Substitutions in a minibinder against a response regulator domain

The target is a response regulatory domain-containing protein from unclassified Candidatus Omnitrophota.

Target sequence: MNKILVIDDDQDLAEIIKAVLEYVGYSVLVSHEAKDGIIKAKEQKPDLILLDIVLPGMDGPEATKILKSENITKDIPVIFLTGLVSNEDTGSGLGSINIDGVEYQNIAKPFENEKLLEIIRSVLG

Starting binder sequence: HLSERERRRIERKAESYFRFLLSFFREQGMSREEIEEFLEYIFRRMRNRFVKDALRERFYREVLAQ

Predicted complex (target, then binder):
């Protein structure tokens, strides 16, 4: 059973995502802060991290740099959840995010369930 | 007292969650009873009462009461 870690400070959204993903057969962990999320990633070794870009304190890109700096977490795929307002430089809505030369997939909020599951399947199989 | 800004934020979240969940229910082919059970599970766990109430009303009006 694949394990997914969701890091998002919107507690209601995180719970909704957790319920949906558990229904389709994933094991889901939730964190509302990047620091807690990094700890859970190290301890629980999820197969995928869904990571909100905007978090209080340490944001998504900063958390990703930390995750990729450590052997125990560097190979865990990260998919970003982006904000509701489309202010991105890409302009496509199906954007990717470049951090230190690495491209990461992202999903703009609000998102459709079909798109979320499609991207998760593309990474986990 | 909810400010106008807070009210708009609540409405946007409820709309976003409604569309996400409706899409999920349709893709899974869930029966009315399955949808009711899933929604009750979620509603027991939601913390923002205003968003929860808006979302519950929307599903009741548009999906469950028909």
């Amino acid at each position: 059973m694949n394990k997914i870690l969701v890091i998002d400070d919107d507690q209601d959204l995180a719970e909704i995502i957790k319920a949906v993903l558990e229904y389709v057969g994933y094991s889901v962990l939730v964190s509302h802060e990047a620091k807690d999320g990094i700890i859970k990633a190290k301890e629980q070794k999820p197969d995928l991290i869904l990571l909100d870009i905007v978090l209080p304190g340490m944001d998504g890109p900063e958390a990703t740099k930390i995750l990729k700096s450590e052997n125990i977490t560097k190979d865990i795929p990260v998919i970003f959840l982006t904000g509701l307002v489309s202010n991105e430089d890409t302009g496509s809505g199906l954007g990717s995010i470049n951090i230190d030369g690495v491209e990461y997939q992202n999903i703009a909020k609000p998102f459709e369930n079909e798109k979320l599951l499609e991207i998760i399947r593309s990474v986990l199989g | 007292h909810l400010s106008e800004r807070e009210r708009r934020r609540i409405e946007r979240k409820a709309e976003s969650y409604f569309r996400f969940l409706l899409s999920f229910f349709r893709e899974q082919g869930m029966s009315r009873e399955e949808i009711e059970e899933f929604l009750e599970y979620i509603f027991r766990r939601m913390r923002n009462r205003f968003v929860k109430d808006a979302l519950r009303e929307r599903f009741y009006r548009e999906v469950l009461a028909q």

Every structure and effect described here is computed rather than measured.

The first candidate is Ser23Lys + Phe24Leu, in the binder's first helix. Ser23 only grazes the target, while Phe24 rests against target Val20, Tyr23 and Asn113. The pair is expected to hurt, so the start remains the working design. Lys23 gains a salt bridge to target Glu114, but Leu24 keeps only Val20, and the lost ring probably outweighs the new charge pair.

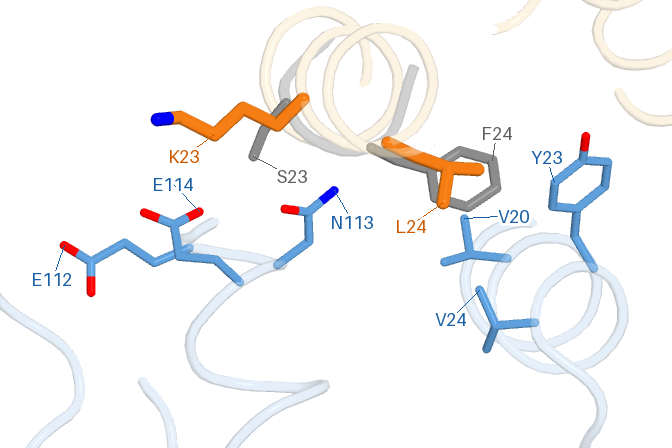
Ser23Lys + Phe24Leu near target Val20, Tyr23, Asn113 and Glu114, with old side chains gray, new ones orange and target residues blue. Dashes in these pictures mark polar contacts in a single prediction; a bond that most other predictions lack is treated as absent in the text.

Tyr41His + Arg45Met alters the second helix, where Tyr41 lies on target Ala19 and Arg45 brushes target Asp12 and Glu15. Predicted binding is about the same, and neither substitution is kept. His41 nearly leaves Ala19 while Met45 settles on Glu15, so small effects may cancel.

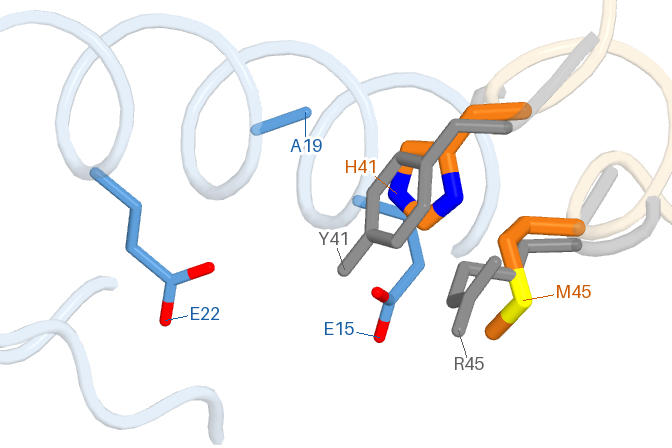
Tyr41His + Arg45Met beside target Glu15, Ala19 and Glu22.

Tyr41Phe + Arg45Lys revisits those positions. The model sees no real difference, and the working design stands. Phe41 still covers target Ala19 and Lys45 lies against target Glu15, suggesting that the tyrosine hydroxyl matters little.

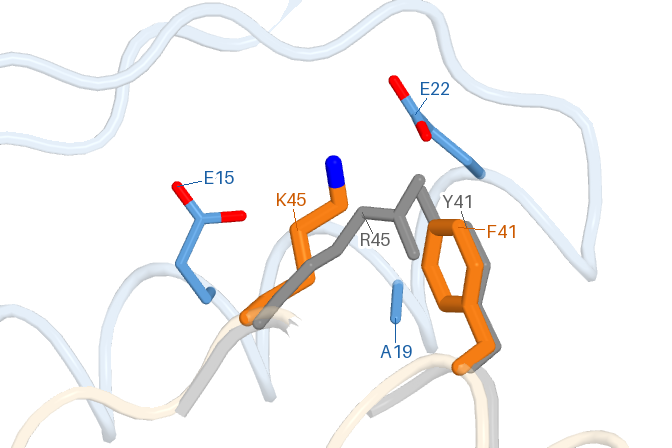
Tyr41Phe + Arg45Lys beside target Glu15, Ala19 and Glu22.

Phe24Met + Ile42Phe replaces the ring at 24 and an isoleucine that touches target Ile16 and Ala19. By the model, this candidate is far less likely to bind, and it is dropped. Met24 keeps the ring's partners, but Phe42 loses Ala19, and binder Phe38 and Tyr41 lose contacts too. Extra bulk at 42 may displace the second helix, though either substitution could be responsible.

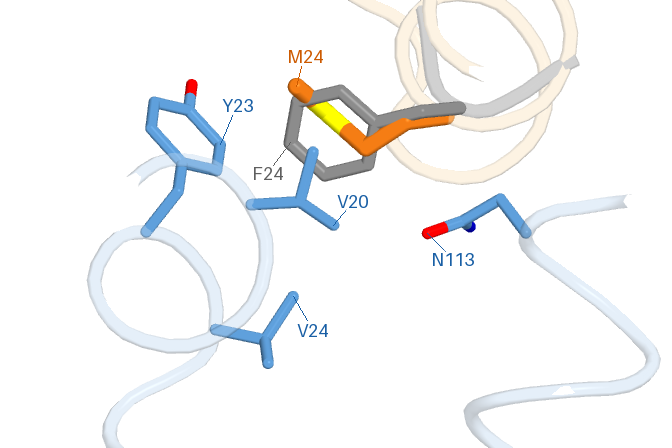
Phe24Met among target Val20, Tyr23, Val24 and Asn113.

Phe24Glu + Met46His changes the same ring and a loop methionine resting on target Asp12. It is expected to hurt badly and is discarded. The model cannot place this binder reliably, so its contacts are unknown. Burying a carboxylate against target Val20 would plausibly be costly.

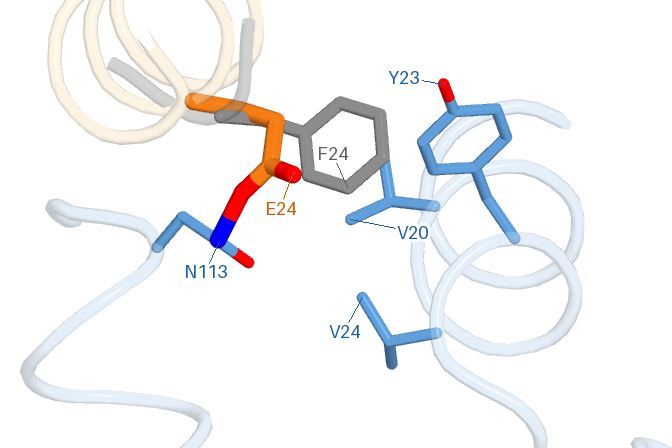
Phe24Glu with target Val20, Tyr23, Val24 and Asn113.

In Phe24Arg + Glu27Asp, the second substitution shortens a glutamate that hydrogen-bonds to target Asn113 and sits near the like-charged target Glu114. Binding becomes less likely by the model, so neither is retained. Arg24 reaches target Val20, Glu114 and Leu117 but leaves Tyr23 and Asn113, and Asp27 lacks the hydrogen bond. Arginine seems a poor stand-in for a flat, nonpolar ring.

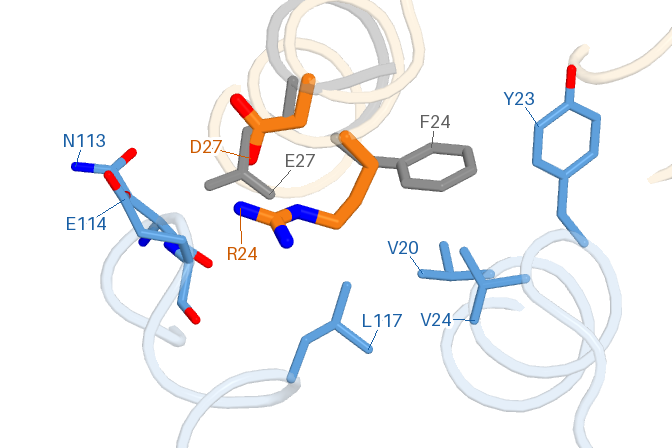
Phe24Arg + Glu27Asp near target Val20, Tyr23, Asn113, Glu114 and Leu117.

Phe20His + Glu27Tyr changes that glutamate along with Phe20, which nestles among target Ile16, Val20, Phe111, Glu112, Asn113 and Leu116. The combination is expected to hurt and is set aside. His20 hydrogen-bonds to the backbone of target Phe111 and Glu112 but abandons the aliphatic residues, while Tyr27 trades the Asn113 bond for contact with Glu114. The new polar bonds probably do not repay the lost hydrophobic packing.

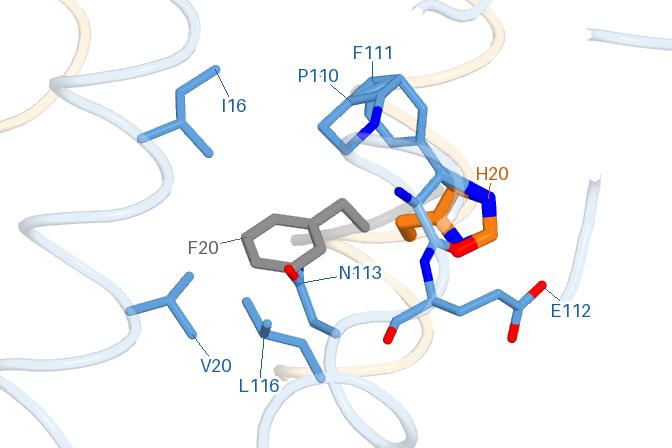
Phe20His among target Ile16, Val20, Phe111, Glu112 and Leu116.

Next comes Arg19Glu + Leu21Phe. Arg19 has no lasting contact with the target, and Leu21 touches target Ile16. The model rates this candidate less likely to bind, and it goes no further. Glu19 stays free and Phe21 still touches Ile16, so the contacts do not explain the result.

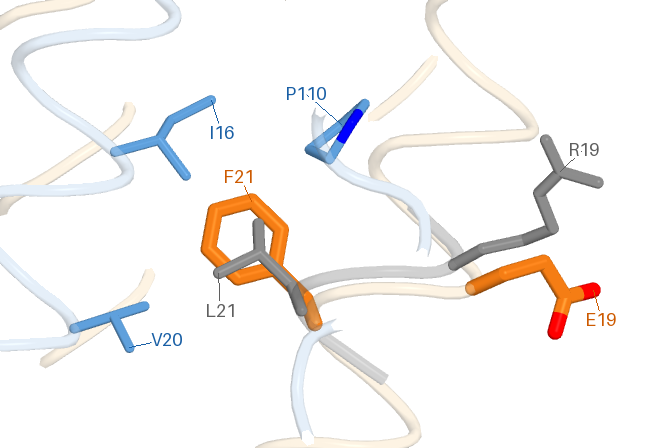
Arg19Glu + Leu21Phe near target Ile16, Val20 and Pro110.

Phe24Ile + Met30Val replaces the ring and a loop methionine, both of which touch target Tyr23. This is expected to hurt, leaving the working design as it was. Val30 holds on to Tyr23, but Ile24 meets only target Val20 and Leu117. A branched side chain apparently cannot span the same surface.

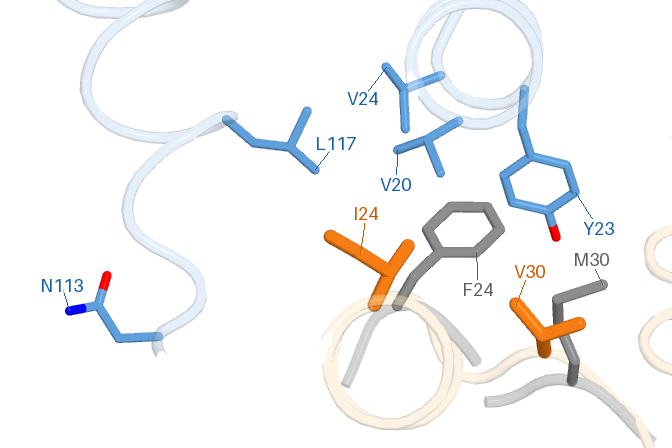
Phe24Ile + Met30Val near target Val20, Tyr23, Asn113 and Leu117.

Arg19Val + Glu27Asp pairs the free arginine with the glutamate bonded to target Asn113. By the model, this candidate is more likely to bind, and it becomes the working design. Asp27 keeps the hydrogen bond, and Val19 skims target Phe111 and Glu112. Binder Tyr17, Phe20 and Ser23 gain contacts with target Asp12, Ile17 and Glu112 respectively, although binder Lys13 loses its salt bridge to target Asp10. The helix may seat more closely, but neither substitution can be credited alone.

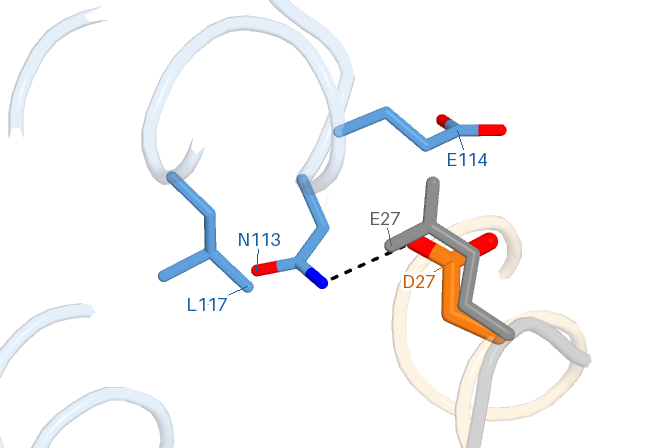
Glu27Asp beside target Asn113, Glu114 and Leu117.

On this new background comes Phe20Leu + Leu22Lys. Phe20 now touches target Ile16, Ile17, Val20, Phe111, Asn113 and Leu116, while Leu22 has no steady partner. The pair is expected to help, and both join the working design. Leu20 retains only Ile17, Phe111 and Asn113, Lys22 stays free, and binder Val19 gains target Pro110. The contacts offer no clear explanation, though lysine may suit an exposed position better than leucine.

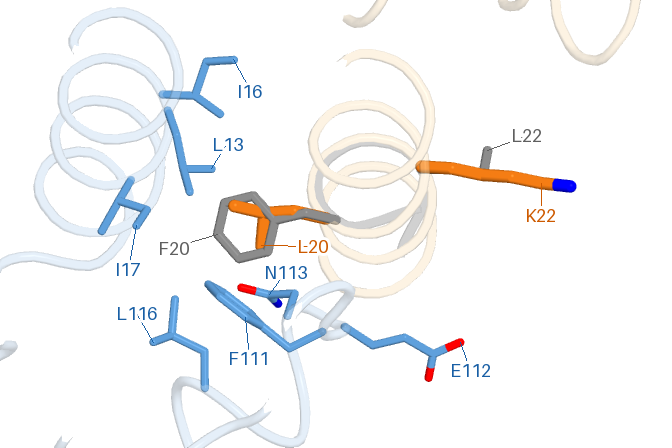
Phe20Leu + Leu22Lys with target Ile16, Ile17, Phe111, Asn113 and Leu116.

Phe24Asn + Ile42Ala shrinks the ring that lies on target Val20, Tyr23 and Asn113, and the isoleucine on target Ile16. Predicted binding falls sharply, and the candidate is dropped. Asn24 loses Tyr23 and Ala42 makes no lasting contact, so both helices probably give up useful hydrophobic packing.

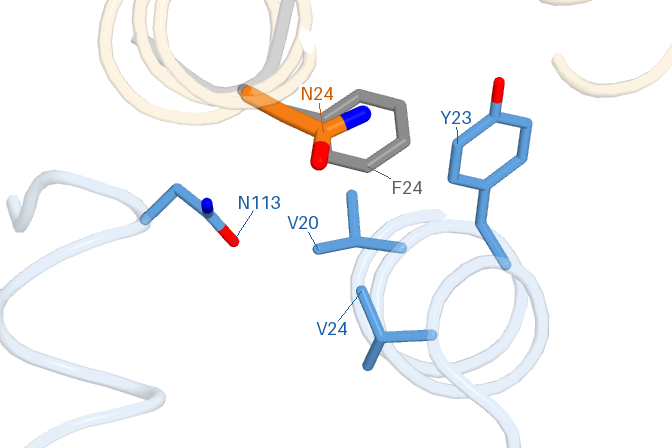
Phe24Asn among target Val20, Tyr23, Val24 and Asn113.

Asp27Trp + Asn48Gln alters the aspartate bonded to target Asn113 and a loop residue with a backbone hydrogen bond to target Asp12. It is expected to make little difference and is not adopted. Trp27 exchanges its bond for packing on target Glu114, while Gln48 adds hydrogen bonds to target Asp10 and Asp12. Such bonds may gain little where water competes for them.

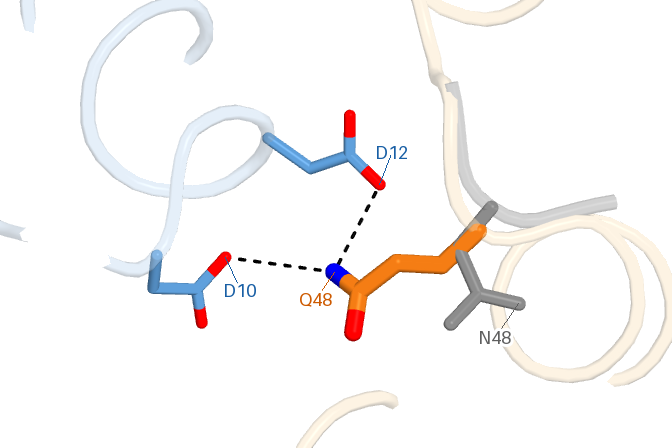
Asn48Gln beside target Asp10 and Asp12.

In Tyr17Trp + Tyr41Phe, Tyr17 starts out hydrogen-bonded to target Asp10 and also touches Asp12, Leu13 and Ile16, while Tyr41 covers target Ala19. The model makes this candidate much less likely to bind, so it is discarded. Trp17 keeps Leu13 and Ile16 but loses both aspartates. Phe41 stays on Ala19 and was tolerated earlier, which points to position 17, perhaps through the missing hydroxyl or the larger ring.

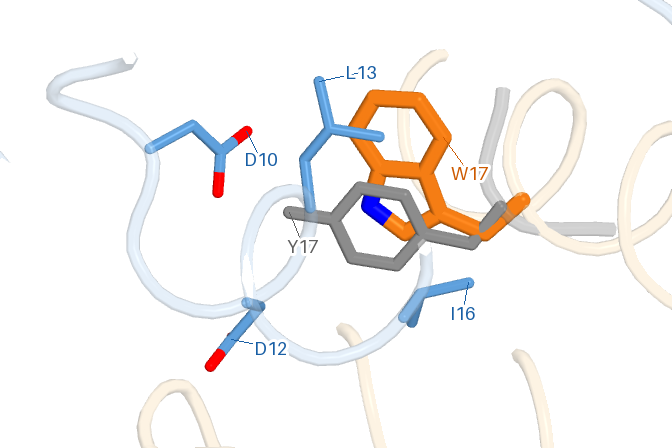
Tyr17Trp among target Asp10, Asp12, Leu13 and Ile16.

Ser23Asn + Phe24His changes the ring and its neighbor, which now touches target Glu112 and hydrogen-bonds to the backbone of target Asn113. A large loss is expected, and the working design stays. Asn23 loses that bond, His24 keeps target Val20 and Tyr23 but not Asn113, and binder Val19 leaves target Pro110 and Glu112. The helix seems to loosen its hold on this target loop.

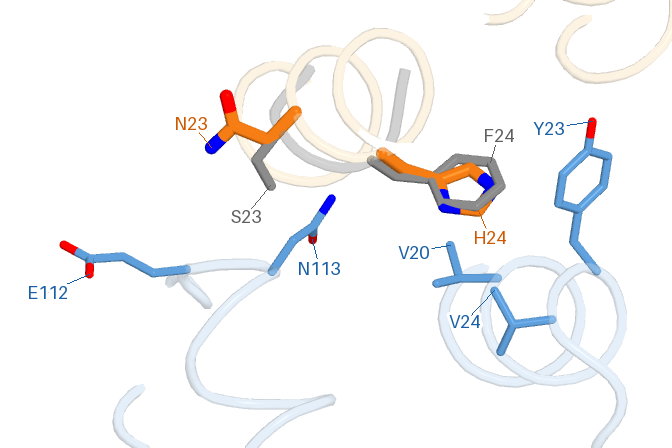
Ser23Asn + Phe24His near target Val20, Tyr23, Glu112 and Asn113.

Phe38Ile + Arg45Ala replaces a ring lying across target Ala19 and Tyr23 and an arginine that just reaches target Asp12. It is expected to hurt and is not kept. Ile38 retains only Tyr23, while Ala45 remains marginal, so the shorter reach at 38 is the likelier cause.

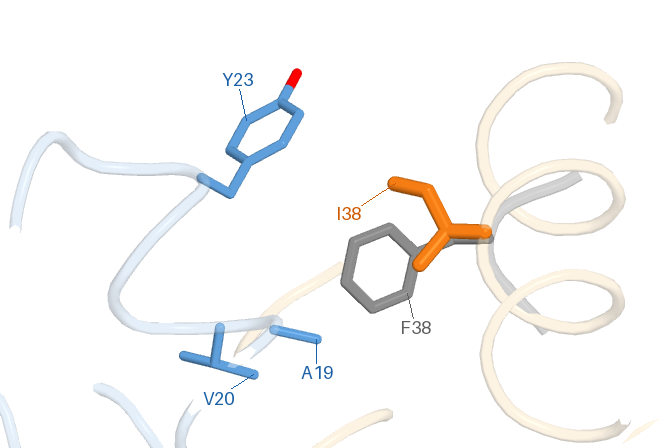
Phe38Ile beside target Ala19, Val20 and Tyr23.

Ser16Pro + Leu20Tyr changes a serine on target Pro110 and the leucine against target Ile17, Phe111 and Asn113. By the model, binding is about as likely as before, and neither is adopted. Pro16 stays on Pro110, and Tyr20 adds target Ile16, Val20 and Leu116. Either the extra packing brings little, or a proline in the helix offsets it.

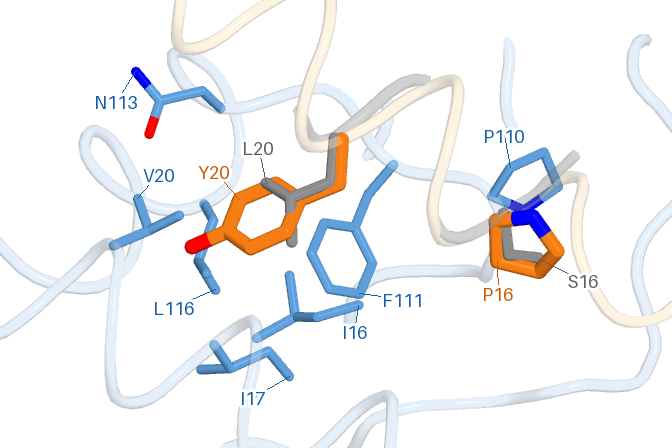
Ser16Pro + Leu20Tyr near target Ile16, Ile17, Val20, Pro110, Phe111 and Leu116.

The best design overall carries Arg19Val + Phe20Leu + Leu22Lys + Glu27Asp. It is predicted to be more likely to bind than the start, with a confidently modelled interface.

Final binder sequence: HLSERERRRIERKAESYFVLLKSFFRDQGMSREEIEEFLEYIFRRMRNRFVKDALRERFYREVLAQ

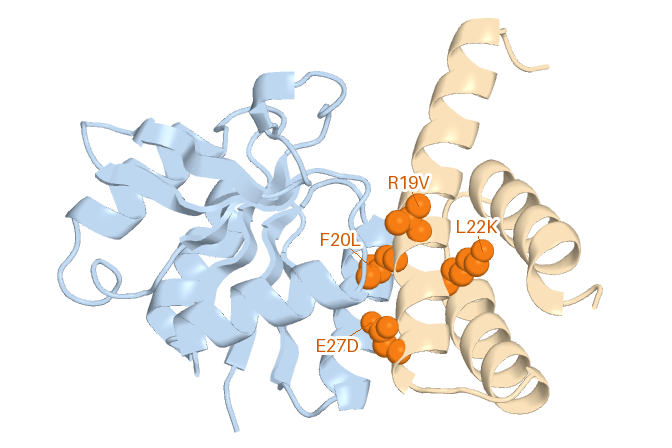
The final complex, with the target pale blue, the binder pale orange and side chains that differ from the start as orange spheres.

For this target, the predictions favor nonpolar side chains over the helical face bearing Ile16, Ala19, Val20 and Tyr23, with polar contacts around it. On the binder, they favor phenylalanine at 24, since every candidate replacing it fares worse, though always alongside another substitution. They also favor Tyr17 reaching target Asp10, Phe38 across target Ala19 and Tyr23, and the medium-sized Ile42 on target Ile16. Binder position 20 appears to accept leucine or a largely nonpolar ring, while the compact Val19, Ser23 and Asp27 suit the target stretch from Pro110 to Asn113. Binder positions 41, 45 and 48 look more forgiving. The predictions argue against histidine at 20, tryptophan at 17, much larger or smaller residues at 42, and giving up central hydrophobic packing for a salt bridge or hydrogen bond at the edge.